# Side-chain edits in a minibinder against SdpR

A helix-borne phenylalanine, set among leucines and valines, marks the binding site on SdpR, a bacterial transcriptional repressor. The binder is a helical miniprotein of 87 residues. All structures and effects described here are predicted rather than measured, and real binding may differ.

Target sequence: MSTEEKKPEEGGVAGETDAGSCDCDYRTLVGVFKALSDESRQKILLALEEEGEMRVADLVKRFHISQPTMSHHLGVLRNSGLVNDRREGQSVYYSVNRRWLSDCCGGYLSRFDFDED

Starting binder: SEFEELMKELRDYMKKVRELVKAGDNKELVKAIEEFASKNPDAFFFLYFLLKVAIESGGKHSRFLRKVHRIYRRIRRRMLRRDRSSG

This is the structural model for those sequences.
């Protein structure tokens, strides 16, 4: 049954093939900034970046917030492109979308690199 | 809009940082970054996180961005130590 690789939802994150969507367009940067403008989300994101992939249950235990609130924060981070989720059995894991961030938002940073001698 | 004004401030701030790096005045550079972080903490985190991921994921980056990243990391550590020590 693998002939049906529908990737109906993957189209949402494959913006790298369309140069404008991941090349630091203004709307993408606003979305990322809004997702980062919350103290809890900042701490969650740093934990994921520094410690690697984590289960939602482990994030709930670490951060002293309810599971619905944690799921909300992770959803906001996911919708901005900052994190990915994957399922394995009944567990949901989250990780930083490092490649997308490096390629897309790194392009934004390179705009400040325009003065090489 | 509010975000347009913020993005303009980020652009102006990064131009100032770049000029301070070119001038070699590290004391004024650190001061400028600390002042920005105090005034715009979410914007500082935004730039800090983007730099952290971009630089630490490898790849070739300018001496300018690497220097700014080192200073941001130092300032962040100092802020975290202060929060713990003042408890």
């Amino acid at each position: 049954m693998s002939t049906e690789e529908k990737k109906p939802e993957e189209g949402g994150v494959a913006g790298e093939t369309d140069a404008g969507s991941c090349d630091c367009d203004y709307r993408t940067l606003v979305g990322v900034f809004k997702a980062l403008s919350d103290e809890s989300r900042q701490k969650i994101l740093l934990a994921l970046e520094e410690e690697g992939e984590m289960r939602v249950a482990d994030l709930v235990k670490r951060f002293h917030i309810s599971q619905p609130t944690m799921s909300h924060h992770l959803g906001v981070l996911r919708n901005s492109g900052l994190v990915n989720d994957r399922r394995e059995g009944q567990s949901v894991y989250y990780s930083v979308n490092r490649r997308w961030l490096s390629d897309c938002c790194g392009g934004y940073l390179s705009r400040f690199d325009f003065d090489e001698d | 809009s509010e975000f347009e004004e913020l993005m303009k401030e980020l652009r102006d701030y990064m131009k100032k940082v770049r000029e301070l790096v070119k001038a070699g005045d590290n004391k004024e550079l650190v001061k400028a970054i600390e002042e920005f972080a105090s005034k715009n903490p979410d914007a500082f985190f935004f730039l800090y996180f983007l730099l952290k991921v971009a630089i630490e994921s490898g790849g070739k980056h300018s001496r300018f961005l690497r220097k700014v990243h080192r200073i941001y990391r130092r300032i962040r550590r100092r802020m975290l130590r202060r929060d713990r020590s003042s408890g």

The binder's first and third helices supply most of the contacts, with several more from the fourth. Each mutant is made from and compared with the working design, the best one so far. Edits always refer to the binder.

## 1. Position 41

With proline 41 to arginine applied, predicted binding is reduced. Neither side chain holds a steady target contact, but the neighboring binder Asp42 loses its hydrogen bond to target Gln42. The proline may help shape this part of the third helix.

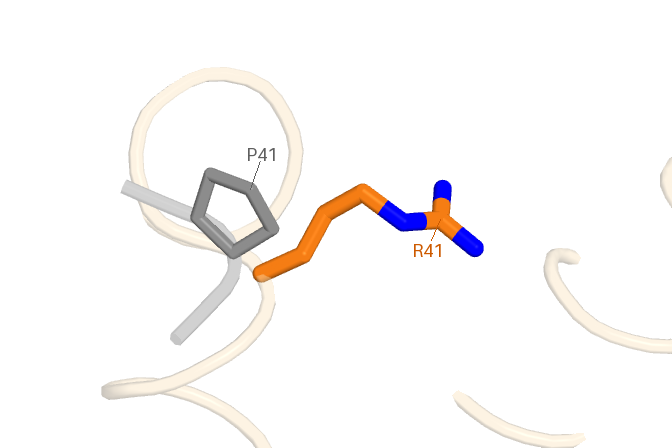
Proline 41 to arginine, with the old binder overlaid on the new pose, the old side chain gray and the new orange; target residues, blue in close-ups, are too distant to appear. The close-ups each come from a single predicted structure, whose polar contacts are dashed; the text goes by what most predictions agree on, which may be fewer bonds.

## 2. Positions 18, 43 and 45

This mutant combines arginine 18 to methionine, alanine 43 to isoleucine and phenylalanine 45 to glutamate. It greatly hurts predicted binding, and no reliable pose emerges. Binder Arg18 had formed a salt bridge with target Asp115, Ala43 had grazed target Phe33, and Phe45 had rested against target Leu36, Gln42 and Leu46. A charge beside those leucines is probably costly, although the edits cannot be separated here.

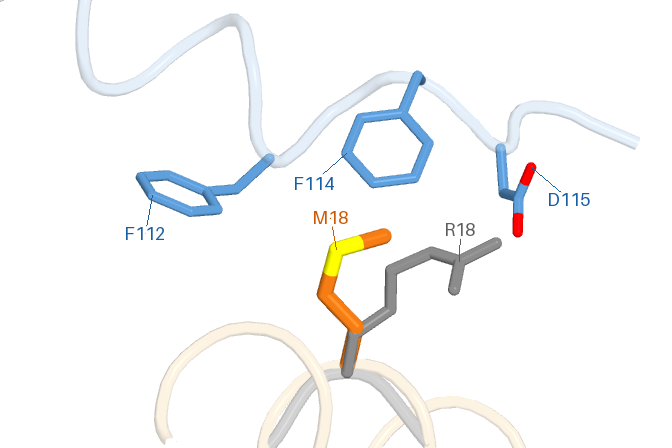
Arginine 18 to methionine, overlaid on the earlier design's pose, with target Phe112, Phe114 and Asp115.

## 3. Position 18

The arginine 18 to lysine mutant is modelled to associate about as readily as the working design. Lysine gives up the salt bridge to target Asp115, but still lies against Phe114 and hydrogen bonds to the backbone of Asp113 and Phe114. Either long, positive side chain seems to suit this acidic loop.

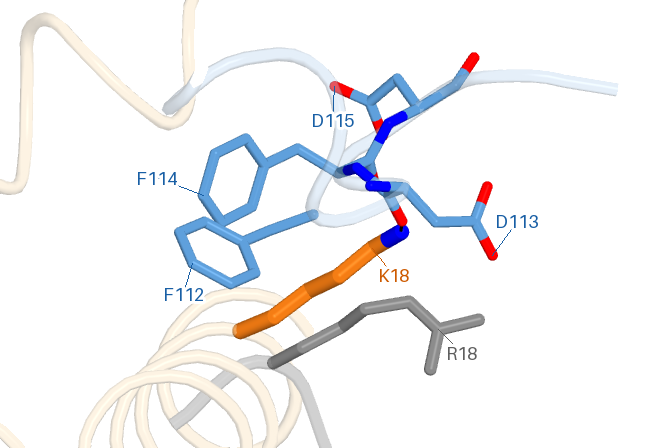
Arginine 18 to lysine, with target Phe112, Asp113, Phe114 and Asp115.

## 4. Position 45

Computationally, the binder carrying phenylalanine 45 to valine fares far worse than the working design. This edit alone leaves the complex without a dependable pose. Valine is hydrophobic but probably too short to span target Leu36, Gln42 and Leu46 as the ring does.

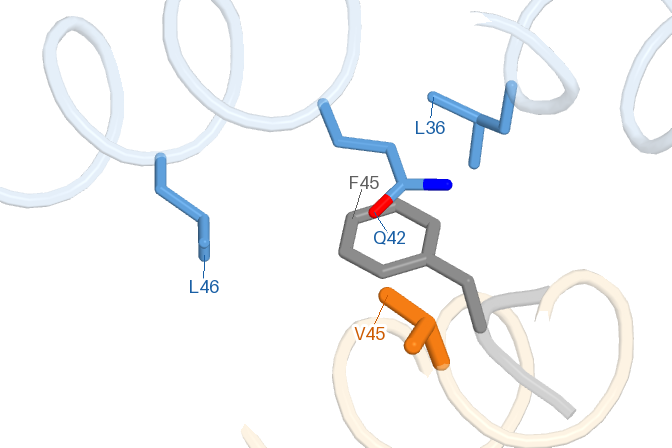
Phenylalanine 45 to valine, with target Leu36, Gln42 and Leu46.

## 5. Positions 49, 56 and 79

Consider phenylalanine 49 to valine, glutamate 56 to arginine and methionine 79 to leucine. Together they sharply lower the predicted affinity. Binder Phe49 reaches target Leu45, Leu46, Glu49, Val96 and Leu101, whereas valine meets only Leu36 and Leu45. Binder Arg56 turns a repulsion with target Glu49 into a salt bridge, but sits near the positive target Arg98. Position 79 has no lasting contact. Losing the ring is a plausible cause, though it is not isolated.

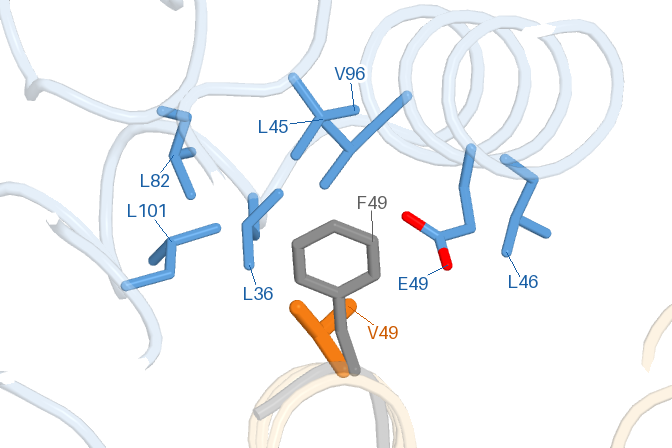
Phenylalanine 49 to valine, with target residues including Leu36, Leu45, Leu46, Val96 and Leu101.

## 6. Position 43

With alanine 43 to glutamate installed, the mutant is expected to be a roughly equivalent binder. The longer side chain packs against target Phe33, while binder Phe3 loses touch with that ring, so the changes may offset each other.

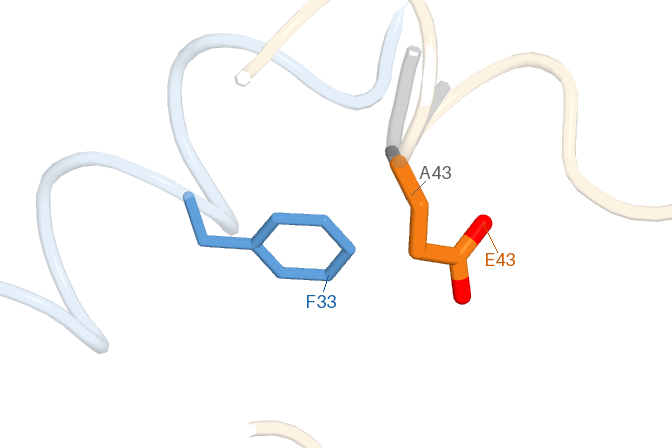
Alanine 43 to glutamate, with target Phe33.

## 7. Positions 4, 46 and 51

With glutamate 4 to leucine, phenylalanine 46 to methionine and leucine 51 to tryptophan applied, predicted binding is about maintained. Methionine covers the same target Val32, Phe33 and Leu36 as the ring, suggesting that a flexible hydrophobic chain can serve here. Position 4 loses its packing and backbone hydrogen bond with target Tyr26, and position 51 leaves target Leu109. Neither contact appears essential in this combination.

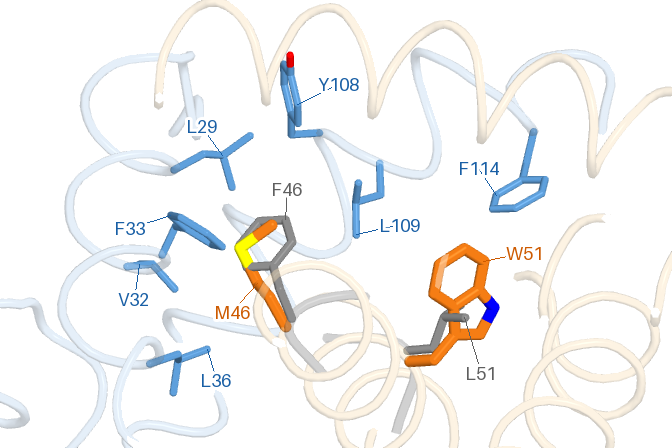
Phenylalanine 46 to methionine and leucine 51 to tryptophan, with target residues including Val32, Phe33, Leu36 and Leu109.

## 8. Positions 3, 8 and 71

This mutant combines phenylalanine 3 to tyrosine, lysine 8 to glutamate and isoleucine 71 to leucine. It helps predicted binding and becomes the working design. Tyrosine keeps the old ring's contacts with target Val30, Phe33 and Lys34, and positions 8 and 71 make no steady contact before or after. Binder Leu50 newly reaches target Tyr108, but the contacts do not reveal which edit is responsible for the gain.

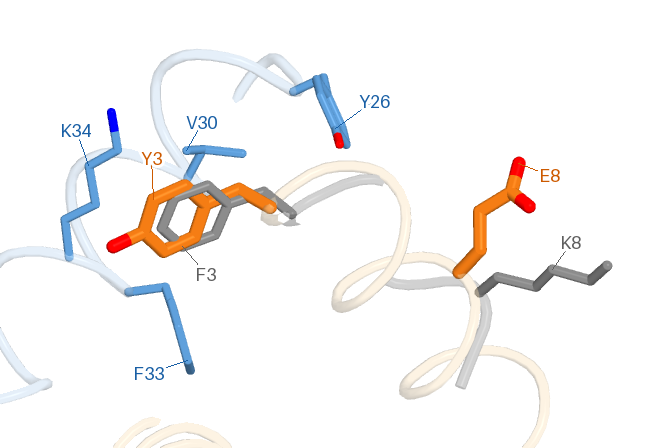
Phenylalanine 3 to tyrosine and lysine 8 to glutamate, with target Tyr26, Val30, Phe33 and Lys34.

## 9. Position 7

The methionine 7 to phenylalanine mutant is modelled to associate more readily than the working design, and takes its place. Methionine lies against target Tyr26 and Val30, and phenylalanine keeps both while adding Leu29. A broad, nonpolar ring probably covers this hydrophobic helix face more fully.

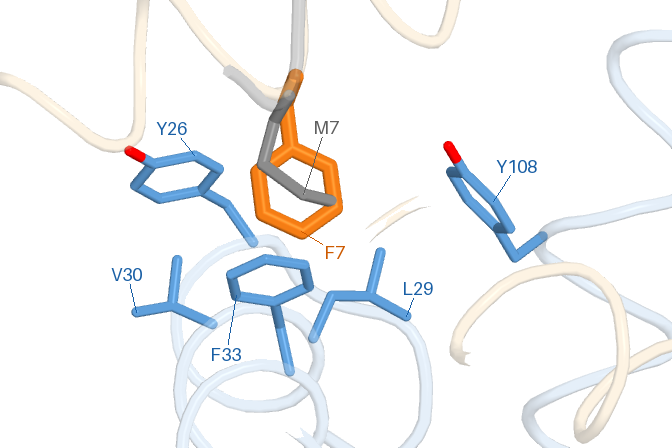
Methionine 7 to phenylalanine, with target Tyr26, Leu29, Val30, Phe33 and Tyr108.

## 10. Positions 41, 42 and 59

Computationally, the binder carrying proline 41 to arginine, aspartate 42 to valine and glycine 59 to arginine compares unfavorably with the working design. Valine retains target Phe33 and Ser37 and adds Leu36, but cannot hydrogen bond to Gln42. Binder Arg59 only brushes target Ser102, and Arg41 again finds no partner. Because Arg41 was unfavorable alone, the loss cannot be assigned to valine.

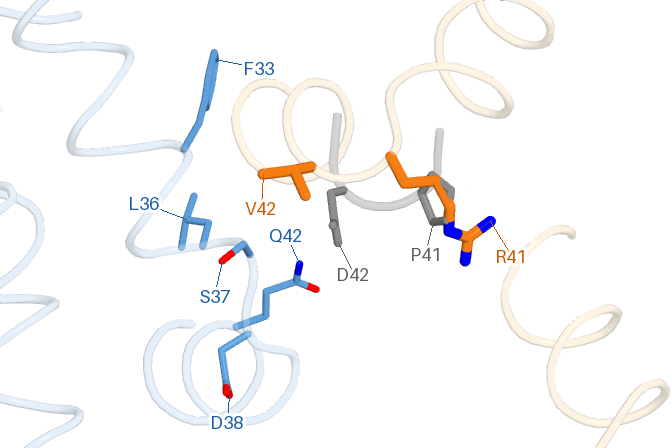
Aspartate 42 to valine and proline 41 to arginine, with target Phe33, Leu36, Ser37, Asp38 and Gln42.

## 11. Position 45

Consider phenylalanine 45 to tryptophan. The predicted affinity is lowered. Tryptophan meets the same target Leu36, Gln42 and Leu46, but binder Asp42 loses its hydrogen bond, and binder Phe49 shifts from target Leu46 and Glu49 toward Leu82. The larger ring apparently displaces its neighbors. With valine also unfavorable, this spot seems sized for phenylalanine.

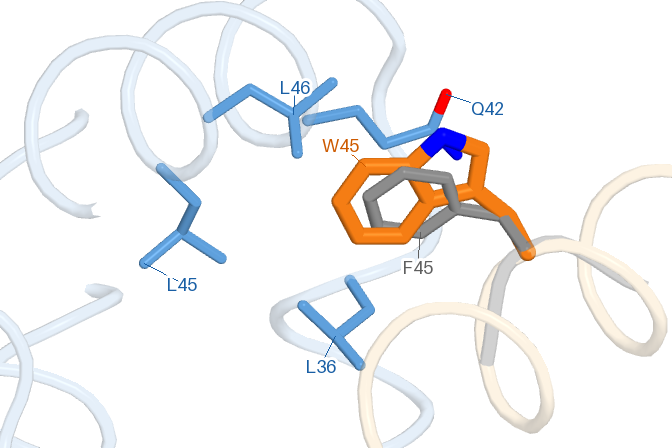
Phenylalanine 45 to tryptophan, with target Leu36, Gln42, Leu45 and Leu46.

## 12. Position 50

With leucine 50 to isoleucine installed, the mutant is expected to bind about equally well. Isoleucine keeps target Cys105 and Tyr108 and adds Leu109. This nonpolar patch seems to accept either isomer.

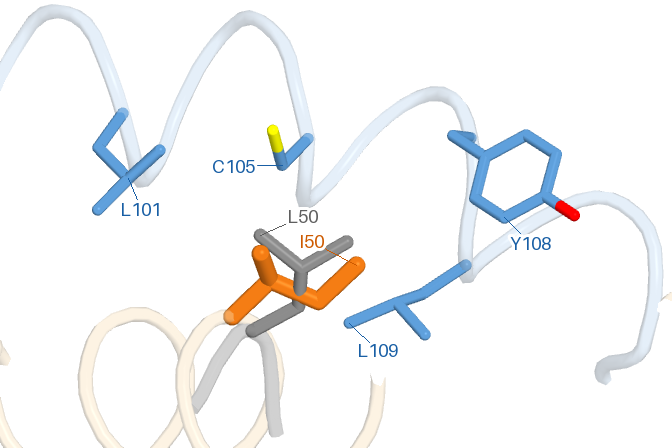
Leucine 50 to isoleucine, with target Leu101, Cys105, Tyr108 and Leu109.

## 13. Position 1

With serine 1 to aspartate applied, predicted binding is essentially maintained. Serine only skims target Tyr26, whereas aspartate hydrogen bonds to it. At a presumably mobile chain end, such a bond may add little over one to water.

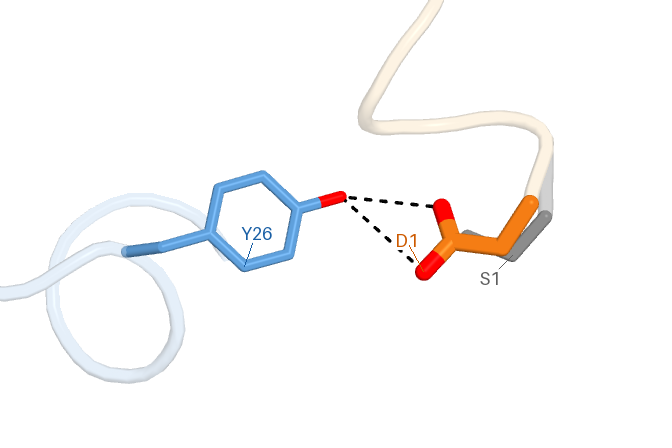
Serine 1 to aspartate, with target Tyr26.

## 14. Position 63

This mutant carries arginine 63 to lysine. It leaves predicted binding about unchanged. The fourth helix keeps its positive charge, and neither side chain engages the target consistently.

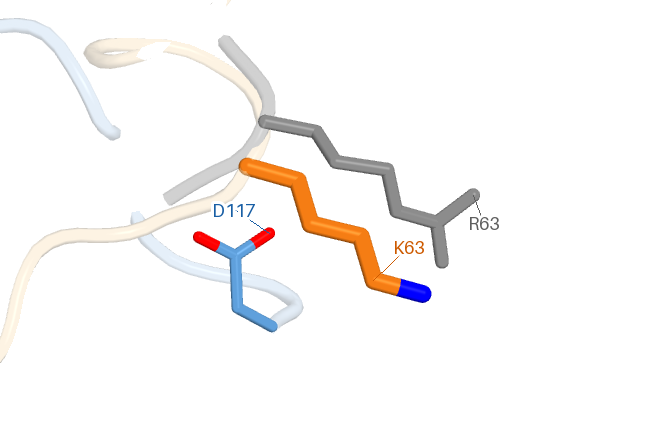
Arginine 63 to lysine, with target Asp117.

## 15. Position 7

The phenylalanine 7 to histidine mutant is modelled to associate less readily than the working design. Histidine leaves target Tyr26, Leu29 and Val30 to pack against and hydrogen bond with Tyr108. Binder Tyr3 also loses target Phe33 and Lys34. The new contacts, including a salt bridge from binder Glu2 to target Lys34, apparently cannot replace nonpolar coverage of this helix.

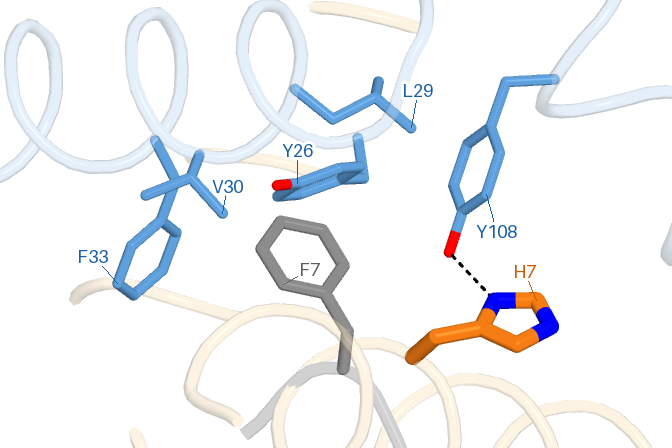
Phenylalanine 7 to histidine, with target Tyr26, Leu29, Val30, Phe33 and Tyr108.

## 16. Position 10

Computationally, the binder carrying leucine 10 to asparagine performs worse than the working design. Leucine only grazes target Tyr108, and asparagine grazes Tyr108 and Phe112, so the contacts explain little. Asparagine favors helices less and may weaken the binder's own packing.

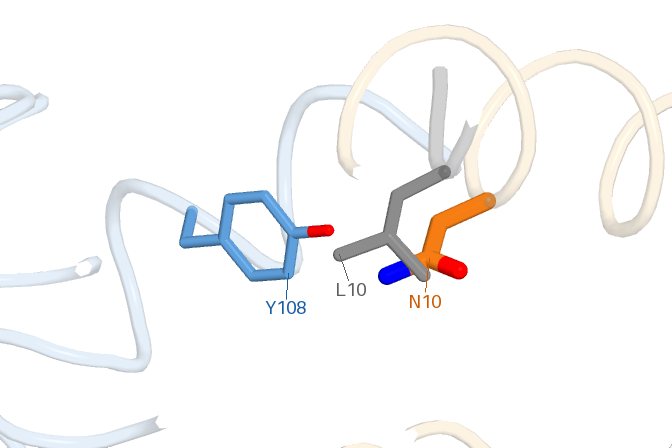
Leucine 10 to asparagine, with target Tyr108.

## 17. Position 65

Consider leucine 65 to histidine. The predicted affinity falls. Histidine keeps leucine's contact with target Asp113, and adds packing on Leu109 and a hydrogen bond to its backbone. Binder Leu50, however, loses target Tyr108. A polar ring may fit poorly at the edge of this hydrophobic patch.

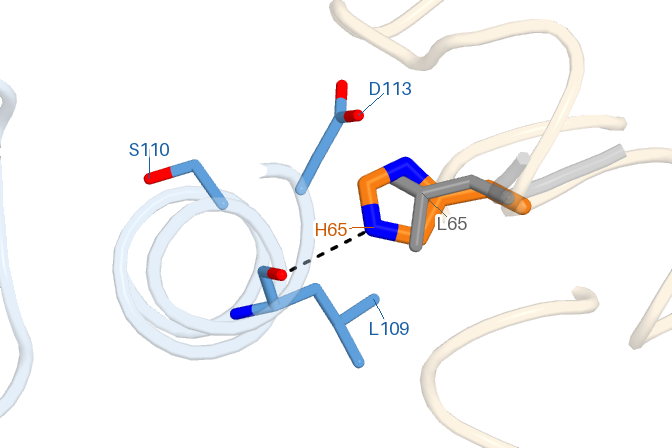
Leucine 65 to histidine, with target Leu109, Ser110 and Asp113.

## 18. Position 76

With arginine 76 to tyrosine installed, the mutant is expected to be a comparable binder. Tyrosine firms up a glancing contact with target Leu46, while binder Asp83 comes near the like-charged target Glu39. The added packing may be too peripheral to matter.

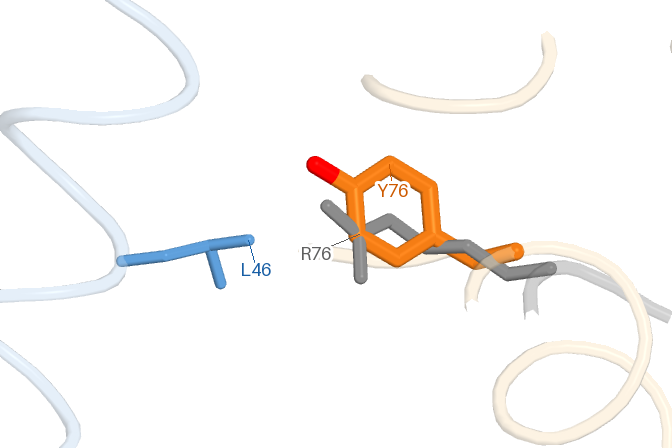
Arginine 76 to tyrosine, with target Leu46.

## 19. Position 65

With leucine 65 to threonine applied, predicted binding is reduced. The shorter side chain no longer reaches target Asp113, and binder Arg18, Phe49 and Leu50 lose target Phe114, Leu36 and Tyr108, respectively. Both polar replacements break the Tyr108 contact, suggesting that leucine helps hold the surrounding interface in place.

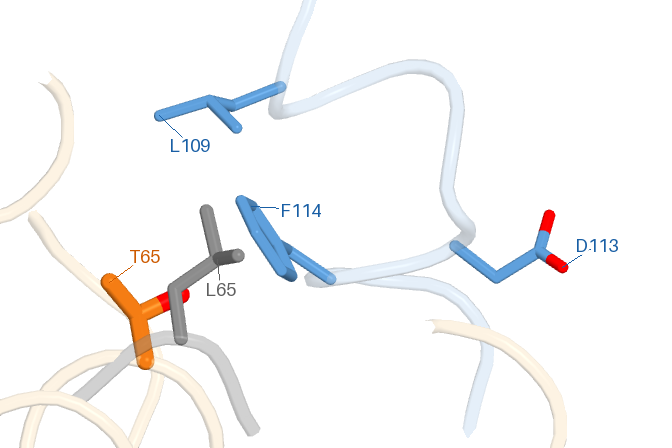
Leucine 65 to threonine, with target Leu109, Asp113 and Phe114.

## The final design

The best design is mutant 9, which carries phenylalanine 3 to tyrosine, methionine 7 to phenylalanine, lysine 8 to glutamate and isoleucine 71 to leucine. It is predicted to bind far better than the starting design, with a confidently modelled interface.

Final binder: SEYEELFEELRDYMKKVRELVKAGDNKELVKAIEEFASKNPDAFFFLYFLLKVAIESGGKHSRFLRKVHRLYRRIRRRMLRRDRSSG

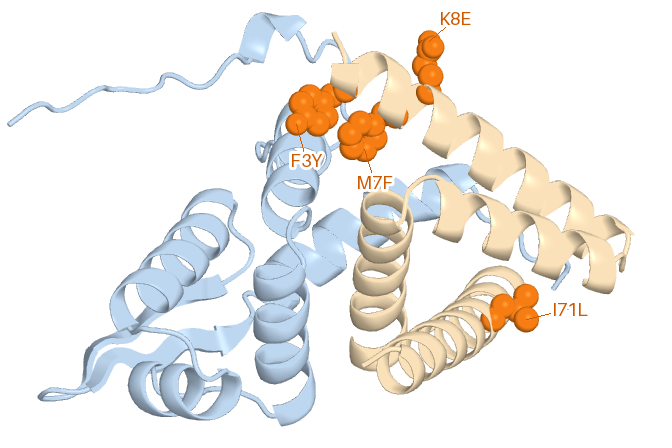
The final complex, with the target pale blue, the binder pale orange and side chains that differ from the start as orange spheres.

## What SdpR wants from a binder

The predictions favor well-fitted hydrophobic side chains. On the binder's third helix, phenylalanine is preferred at position 45, against target Leu36, Gln42 and Leu46, and probably at 49, beside target Leu45 and Leu46. Position 46 appears to accept phenylalanine or methionine, and 50 leucine or isoleucine. On the first helix, phenylalanine at 7 covers target Tyr26, Leu29 and Val30, while an aromatic ring at 3 meets target Phe33.

Around this core, the predictions favor keeping the binder's Pro41, Leu10 and Leu65. The final design also retains the hydrogen bond from binder Asp42 to target Gln42, and either arginine or lysine serves at binder position 18.

The predictions disfavor a much smaller or larger residue at binder position 45 and polar replacements at 7, 10 and 65. Extra hydrogen bonds or packing at the rim bring no predicted gain in these mutants.